The target is a bacterial protein containing an ArsR-type helix-turn-helix domain.

Target sequence: MVNYQTAVLDRTFAALADPTRRALLARLDEEEGLTVSELARPFPVSLPAIMKHLDVLSDAGLIERTKTGRTVTCQLKAAPMEQAMNWLARYERYWTEQLDRLAAFLEEDSWQANPASPSSGASKRRRRSSSRPGRSRKK

Starting 88-residue minibinder: SSSEELEVFSFIARLMARRRGPLSDRGREFMERAEKVARLIKAAPDGDVEERVERQFEAMKRQAEEEGEDAEEAVRFIKRVILYLLSQ

The two are predicted to dock like this:
Amino acid sequence: MVNYQTAVLDRTFAALADPTRRALLARLDEEEGLTVSELARPFPVSLPAIMKHLDVLSDAGLIERTKTGRTVTCQLKAAPMEQAMNWLARYERYWTEQLDRLAAFLEEDSWQANPASPSSGASKRRRRSSSRPGRSRKK
Amino acid sequence: SSSEELEVFSFIARLMARRRGPLSDRGREFMERAEKVARLIKAAPDGDVEERVERQFEAMKRQAEEEGEDAEEAVRFIKRVILYLLSQ
Repeated sequence: MVNYQTAVLDRTFAALADPTRRALLARLDEEEGLTVSELARPFPVSLPAIMKHLDVLSDAGLIERTKTGRTVTCQLKAAPMEQAMNWLARYERYWTEQLDRLAAFLEEDSWQANPASPSSGASKRRRRSSSRPGRSRKK
Repeated sequence: SSSEELEVFSFIARLMARRRGPLSDRGREFMERAEKVARLIKAAPDGDVEERVERQFEAMKRQAEEEGEDAEEAVRFIKRVILYLLSQ
């Protein structure tokens, strides 16, 4: 069963799955009121392909196009992306507590000021070269 | 794909952070915490840190199961964000 926030997330993610559409939005975030021609100019795709991308973004509510005479301008609409961030905010206390505990755990254990990994509190400093280059544990 | 989803989320979070508002502040704070965790994991000299972190995620998942499907998806999303950051 899909609630409203899940549906908004799905539409927003689907619209932004394409790297060209992400680049179009990023440009609209940087520059207000670009015409469709100005927006399309740096992209190595045909104008009809850009128009199809703009249709997808518009259908998702991520842009608005305004026609004045022969000119069409585009404006970014942030609301769907704000709603995606609202989903995180709903669980903010839970995520904050868990991420902060994990960070504290990592800061207090064997790697803070001590490069050796102590077991049972034993000190094993400087058994080999410093920890980065040869310390591959398999992942 | 899950890699594509993480690229989309990272794009949204970065774009919203640039706009500087109440919602962008929450996204920025989330990303800052996730990035801190990822940096600490990368800096860890101990070979079992990934296993310990995985146990923490499993505990988060079990707790989220009591809260419902939305909380479970949120835990999976947090884990994917951290794994993405570790892959960078």

The site is mostly helical. One stretch of the target offers Phe13 and Leu16 alongside the charged Arg22 and Asp29. Another runs from about Ala78 to Asp109 and is rich in methionines, leucines and aromatic rings, interspersed with acidic side chains. All structures and effects on binding here are computational predictions, and none has been measured. Each mutant is built on the best design so far, the incumbent, and substitutions always refer to the binder.

Q: Is G27A/A74I better, worse or the same as the starting design for binding the target?

A: Better, by prediction, and it becomes the incumbent. Binder Ala74 touches only target Trp87, whereas the larger isoleucine also reaches Tyr91, Tyr94 and Trp95. Binder position 27 just grazes target Met85 either way. Filling the aromatic cluster plausibly outweighs the loss of binder Met60's backbone hydrogen bond to target Tyr94, though neither substitution is tested alone.

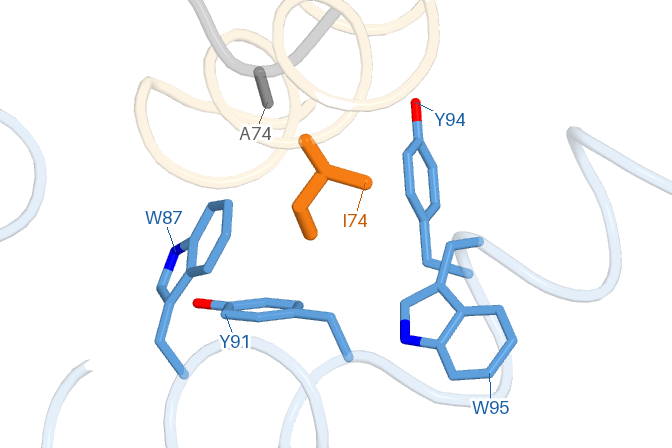
A74I with target Trp87, Tyr91, Tyr94 and Trp95, the old side chain in gray, the new in orange and target residues in blue. These views use one predicted model apiece and draw its polar contacts as dashes; the text goes by what most predictions agree on, which may be fewer bonds.

Q: Claim: F9Y/M60T and the incumbent bind about equally. True or false?

A: False; the mutant is predicted to bind worse. Binder Tyr9 keeps target Phe13 but loses Leu88, perhaps because its hydroxyl suits this oily patch poorly. Binder Thr60 trades packing against target Gln98 for a hydrogen bond and touches Tyr94, yet the pair is dropped.

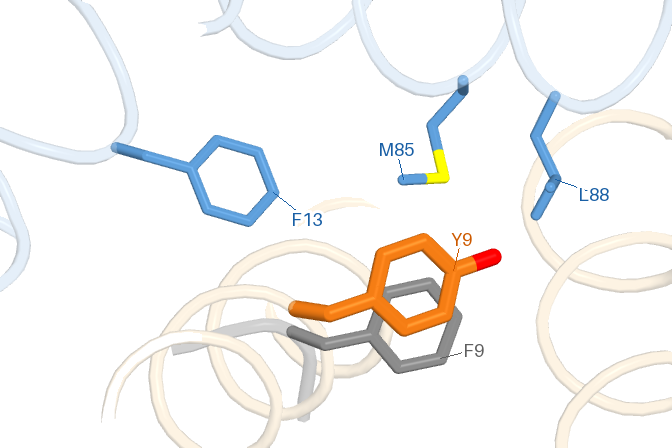
F9Y with target Phe13, Met85 and Leu88.

Q: Does L40W/F57M reduce binding to the target?

A: Yes, predicted binding falls sharply. Binder Leu40 lies against target Ala103, Leu106 and Glu107, and tryptophan, despite its size, loses Ala103. At binder position 57, a ring resting on target Leu102 becomes a flexible chain that hardly reaches it. Either could loosen the fit.

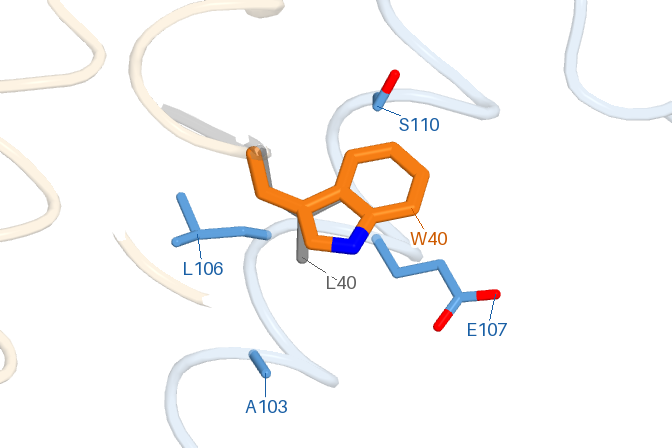
L40W with target Ala103, Leu106 and Glu107.

Q: Is D46Y/Q56W better, worse or the same as the incumbent?

A: About the same in predicted binding, so the incumbent stays. Binder loop residue 46, previously without a lasting partner, meets target Arg126. Binder Trp56 adds target Arg101 to the Leu102 and Phe105 that glutamine already touches. Some packing on target Trp87 and Tyr94 disappears elsewhere, possibly offsetting these additions.

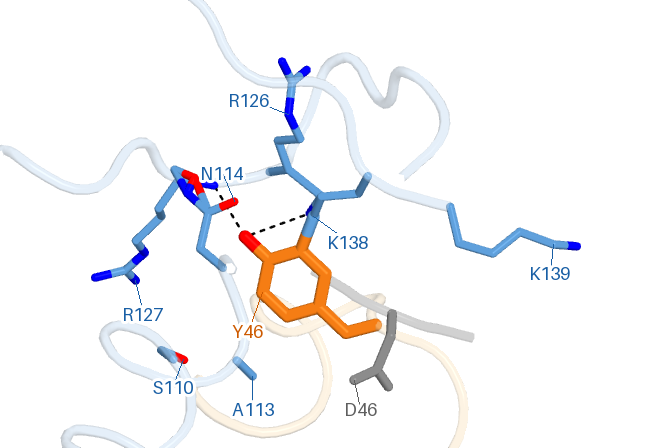
D46Y with target Arg126 and surrounding residues, including Ala113 and Lys139.

Q: Claim: R18N/R33W/I74D and the incumbent bind about equally. True or false?

A: False; predicted binding is far worse. The mutant cannot be placed reliably on the target, so its new contacts are unknown. It removes the arginines that pair with target Asp29 and Asp100, and puts a charge where isoleucine sits among the target's aromatic rings. Burying aspartate is usually costly, but any of these changes could contribute.

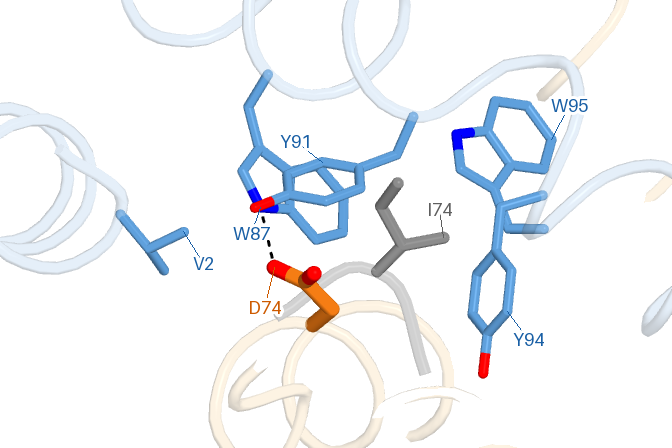
I74D, in an uncertain pose, with target Trp87, Tyr91, Tyr94 and Trp95.

Q: Does A34V/E69N/E73R reduce binding?

A: No, it increases predicted binding, and all three substitutions carry forward. Binder Val34 settles against target Leu99, which alanine only skims. Binder Arg73 keeps target Trp87 while adding Thr6 and a salt bridge to Asp10, a charge glutamate would repel. Binder Asn69 gives up only faint contacts near the target's N-terminus. Closer packing and charge pairing may both help.

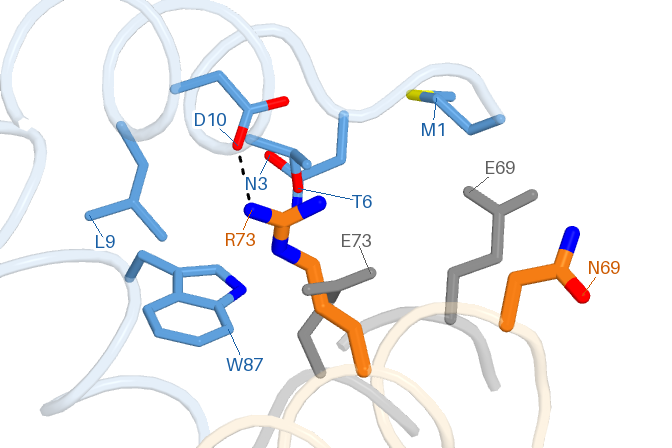
E73R and E69N with target Met1, Asn3, Thr6, Asp10 and Trp87.

Q: Is V8F/K36Q/A71S better, worse or the same as the incumbent?

A: Far worse, as modelled. Binder Val8 nestles against target Phe13 and Leu16, but phenylalanine only brushes Leu16 and Arg22, and neighbouring packing thins, suggesting the ring does not fit. Neutral binder Gln36 loses the salt bridge to target Glu107. Binder Ser71 sits more firmly on target Tyr94 without rescuing the mutant.

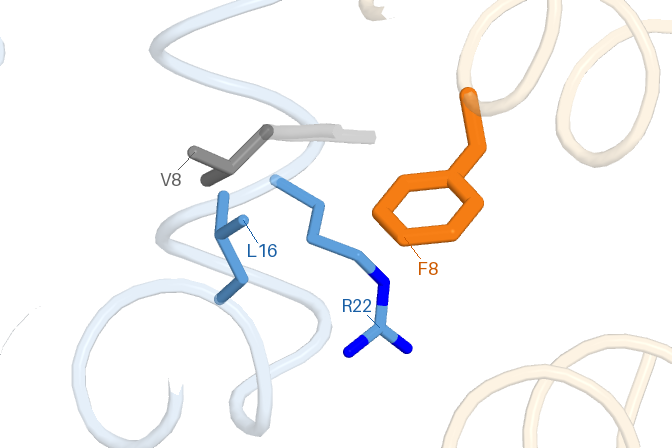
V8F with target Leu16 and Arg22, the old binder superimposed on the new pose.

Q: Claim: M16F/E29Y/V49H and the incumbent bind about equally. True or false?

A: False; computed binding is much worse. Binder Phe16 keeps target Met81 and Glu82 and adds Met85. Binder Tyr29 replaces a like-charge encounter with target Glu92 by packing there and on Trp95 and Thr96. Binder His49 loses a marginal touch on target Leu106. These mostly attractive changes do not explain the result.

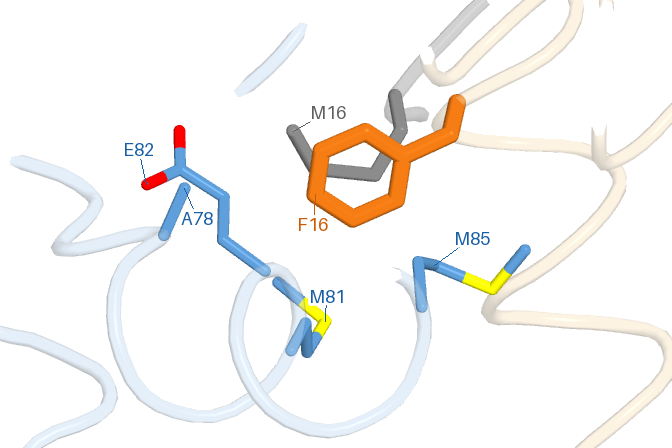
M16F with target Ala78, Met81, Glu82 and Met85.

Q: Does V8W/L15W/R73W reduce binding?

A: Yes, it reduces predicted binding. Binder Trp8 retains valine's partners, but Trp15 shifts from target Asp29 toward Ala78 and Glu82 while keeping Met81. Binder Trp73 gains target Phe13 and forfeits the Asp10 salt bridge. Binder Phe9 also loses target Phe13 and Met85, so the added bulk may disturb existing packing.

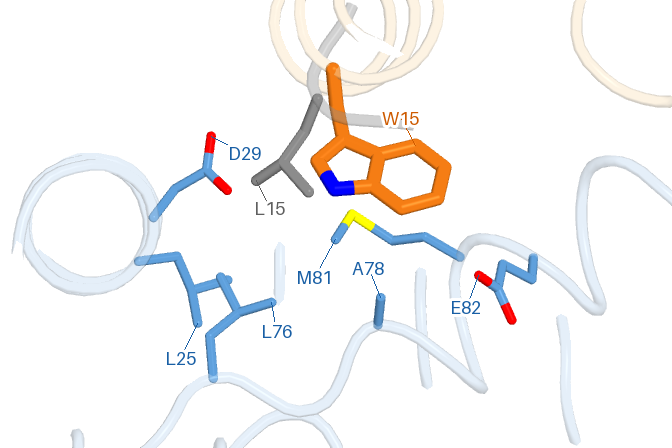
L15W with target Asp29, Ala78, Met81 and Glu82.

Q: Is E7F/V34I better, worse or the same as the incumbent?

A: Far worse, by prediction. Binder Glu7 forms a salt bridge with target Arg22, which phenylalanine scarcely contacts. Binder Ile34 rests on target Leu99 just as valine does. The lost charge pair is the more visible explanation, although crowding by isoleucine cannot be excluded.

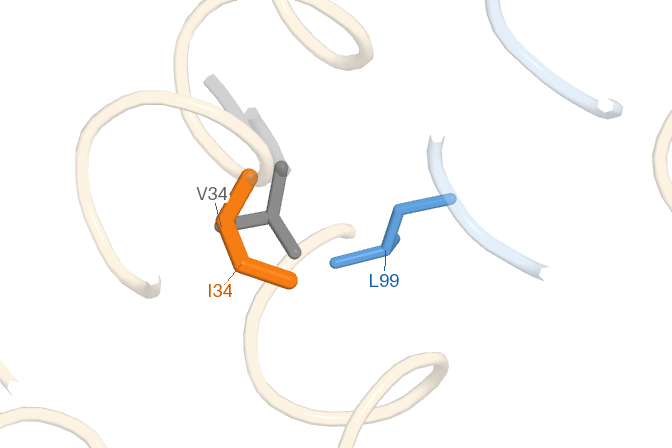
V34I with target Leu99.

Q: Claim: F9V/M60L and the incumbent bind about equally. True or false?

A: False; the mutant is expected to bind far worse. Binder Phe9 spans target Phe13, Met85 and Leu88, while valine reaches only Phe13, as tyrosine did. This suggests a need for both reach and a nonpolar tip, though both mutants also alter binder Met60. Here leucine keeps target Gln98 but loses the backbone hydrogen bond to Tyr94, which the incumbent has regained.

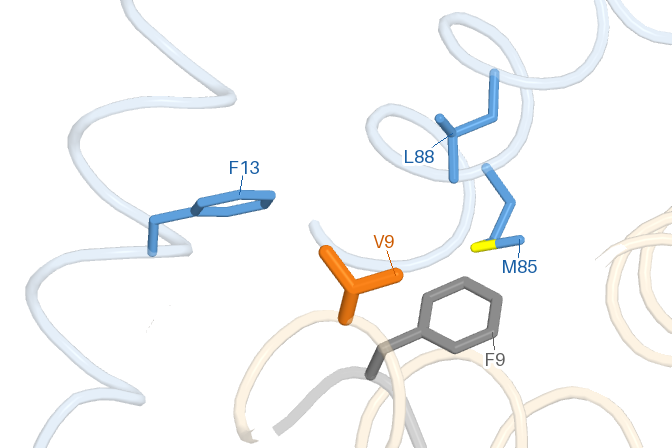
F9V with target Phe13, Met85 and Leu88.

Q: Does S3R/F30Y/R52K reduce binding?

A: Yes, modelled binding drops. Binder Phe30 lies among target Leu88, Trp95 and Leu99; tyrosine loses Leu88, perhaps because its hydroxyl is awkward to bury. Binder Lys52 keeps target Phe105 but, in this mutant, lacks arginine's salt bridge to Asp109. Binder position 3 has no consistent partner before or after.

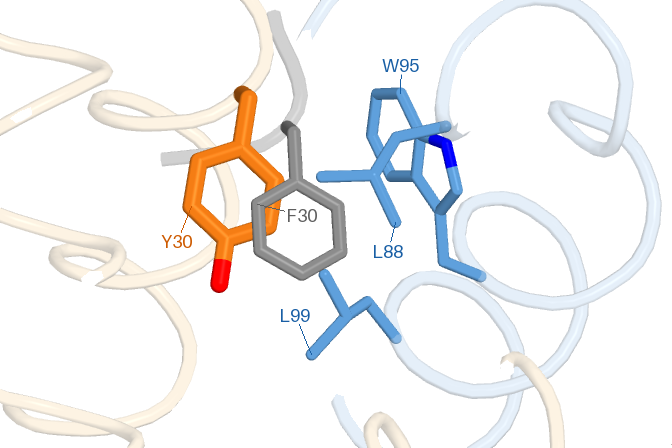
F30Y with target Leu88, Trp95 and Leu99.

Q: Is F30Y/K36R/F77L better, worse or the same as the incumbent?

A: Much worse, as computed. Binder Tyr30 again covers only part of its patch, this time missing target Leu99. Shrinking binder Phe77 to leucine removes its contact with target Trp87, while binder Arg36 preserves the bridge to target Glu107. Poorer aromatic packing seems the likeliest cause.

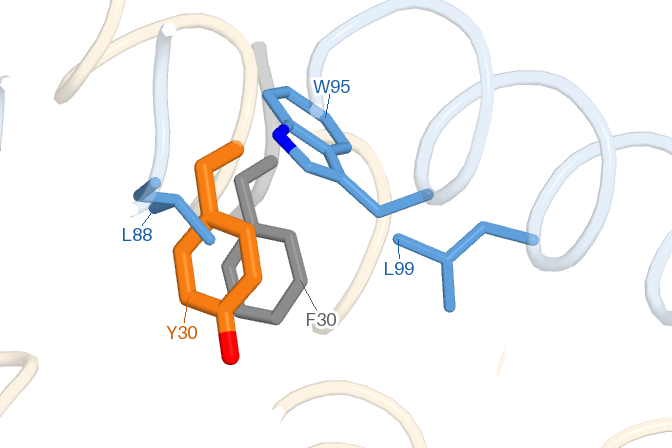
F30Y in this mutant, with target Leu88, Trp95 and Leu99.

Q: Claim: S3L/V75K and the incumbent bind about equally. True or false?

A: False; predicted binding is far weaker. Binder position 3 still makes no lasting contact. Binder Val75 presses against target Tyr94, whereas lysine only glances off it. A long, charged chain is probably a poor replacement for a compact hydrophobic one here.

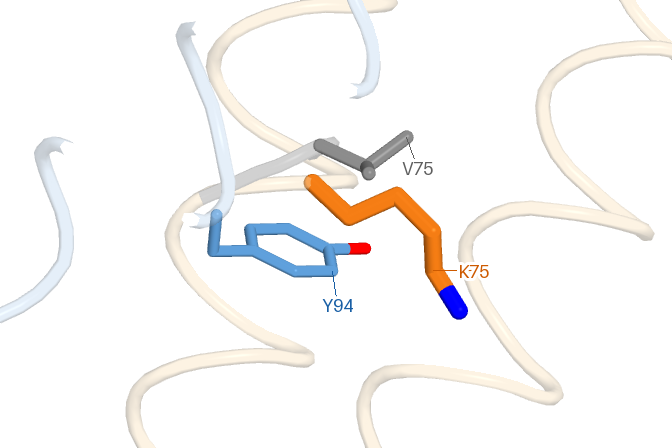
V75K with target Tyr94.

Q: Does L40M/I78V reduce binding?

A: Yes, the predicted loss is large. Binder Met40 keeps all of leucine's partners, but Val78, one carbon smaller than isoleucine, loses target Trp95 and holds only Leu99. Binder Phe30 also parts from target Leu99, and binder Arg33 from target Trp95. Even conservative substitutions appear able to unsettle this region.

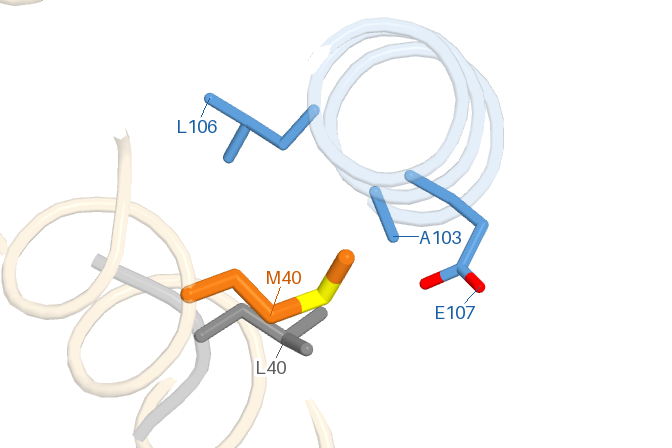
L40M with target Ala103, Leu106 and Glu107.

Q: Is R18Y/R19I/R33H better, worse or the same as the incumbent?

A: Far worse in predicted binding. Binder Arg18 forms salt bridges with target Asp29 and Glu30, binder Arg19 with target Asp29, and binder Arg33 with target Asp100. Tyrosine and histidine retain some packing and isoleucine very little, but all these bridges vanish. The target's acidic residues seem to favor positive partners.

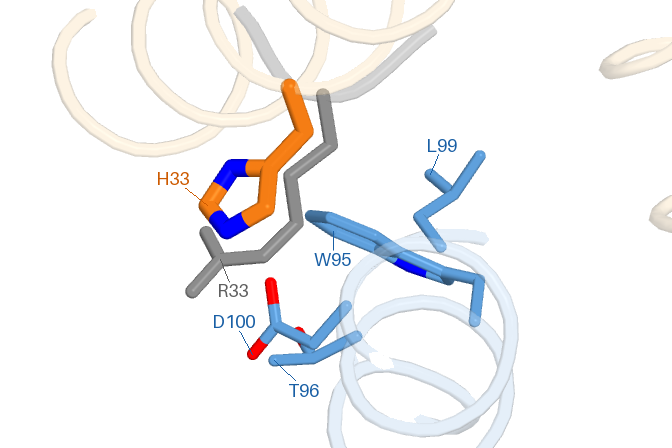
R33H with target Trp95, Thr96, Leu99 and Asp100.

Q: Claim: R26V/R52K and the incumbent bind about equally. True or false?

A: False; the mutant is predicted to bind far better and becomes the incumbent. Binder Val26 gives up a salt bridge to target Glu92, keeps Ala89 and gains the hydrophobic Leu88 and Trp95. Binder Lys52 retains target Phe105 and the bridge to Asp109. Since R52K also appeared in a losing mutant, valine's nonpolar fit is the likelier explanation, but it is never tested alone.

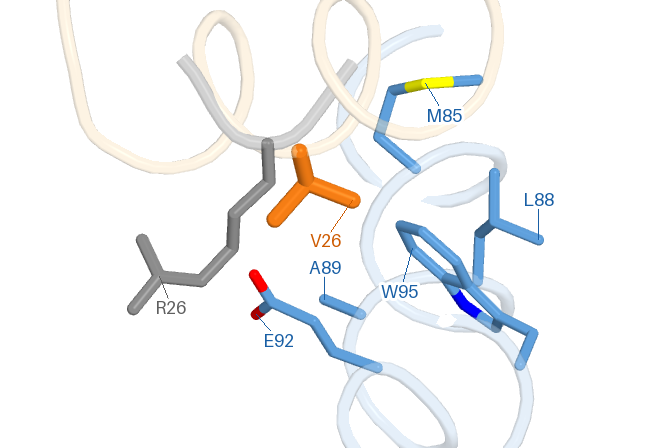
R26V with target Leu88, Ala89, Glu92 and Trp95.

The best design overall carries R26V/G27A/A34V/R52K/E69N/E73R/A74I. It is predicted to bind far better than the start, with a confidently modelled interface.

Final sequence: SSSEELEVFSFIARLMARRRGPLSDVAREFMERVEKVARLIKAAPDGDVEEKVERQFEAMKRQAEEEGNDAERIVRFIKRVILYLLSQ

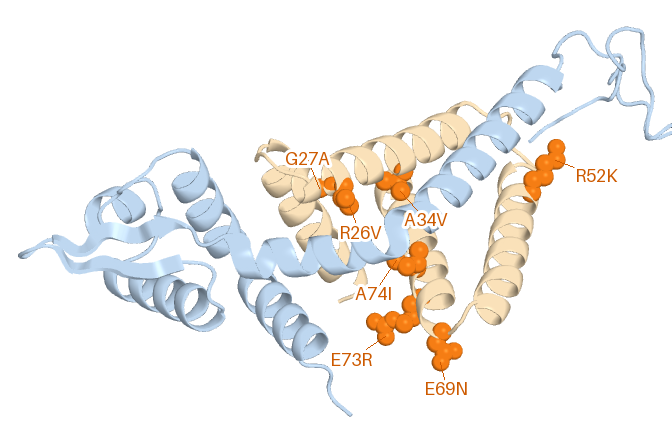
The final complex, with the target pale blue, the binder pale orange and side chains that differ from the start as orange spheres.

The predictions favor a closely fitted hydrophobic centre. Binder Val26, Phe30, Val34 and Ile78 cover target Leu88, Trp95 and Leu99, while binder Ile74, Val75 and Phe77 meet the aromatic cluster around target Trp87 and Tyr94. Every improving mutant introduces a valine or isoleucine against this surface. Near target Phe13, the preferred binder has a compact Val8 and a nonpolar ring at position 9, and it keeps Leu40 against target Ala103 and Leu106.

Around that centre, the predictions favor complementary charges: binder Glu7 for target Arg22, and positive side chains at binder positions 18 and 19 for target Asp29, 33 for Asp100, 36 for Glu107, 52 for Asp109 and 73 for Asp10. Binder position 26 suggests that a salt bridge can be worth trading when hydrophobic surface lies within reach.

Because substitutions come in groups, these preferences remain inferences. The predictions discourage large rings at binder positions 8, 15 and 40, hydroxyls on the rings at 9 and 30, smaller side chains at 9, 77 and 78, charges at 74 and 75, and stripping away the outer salt bridges.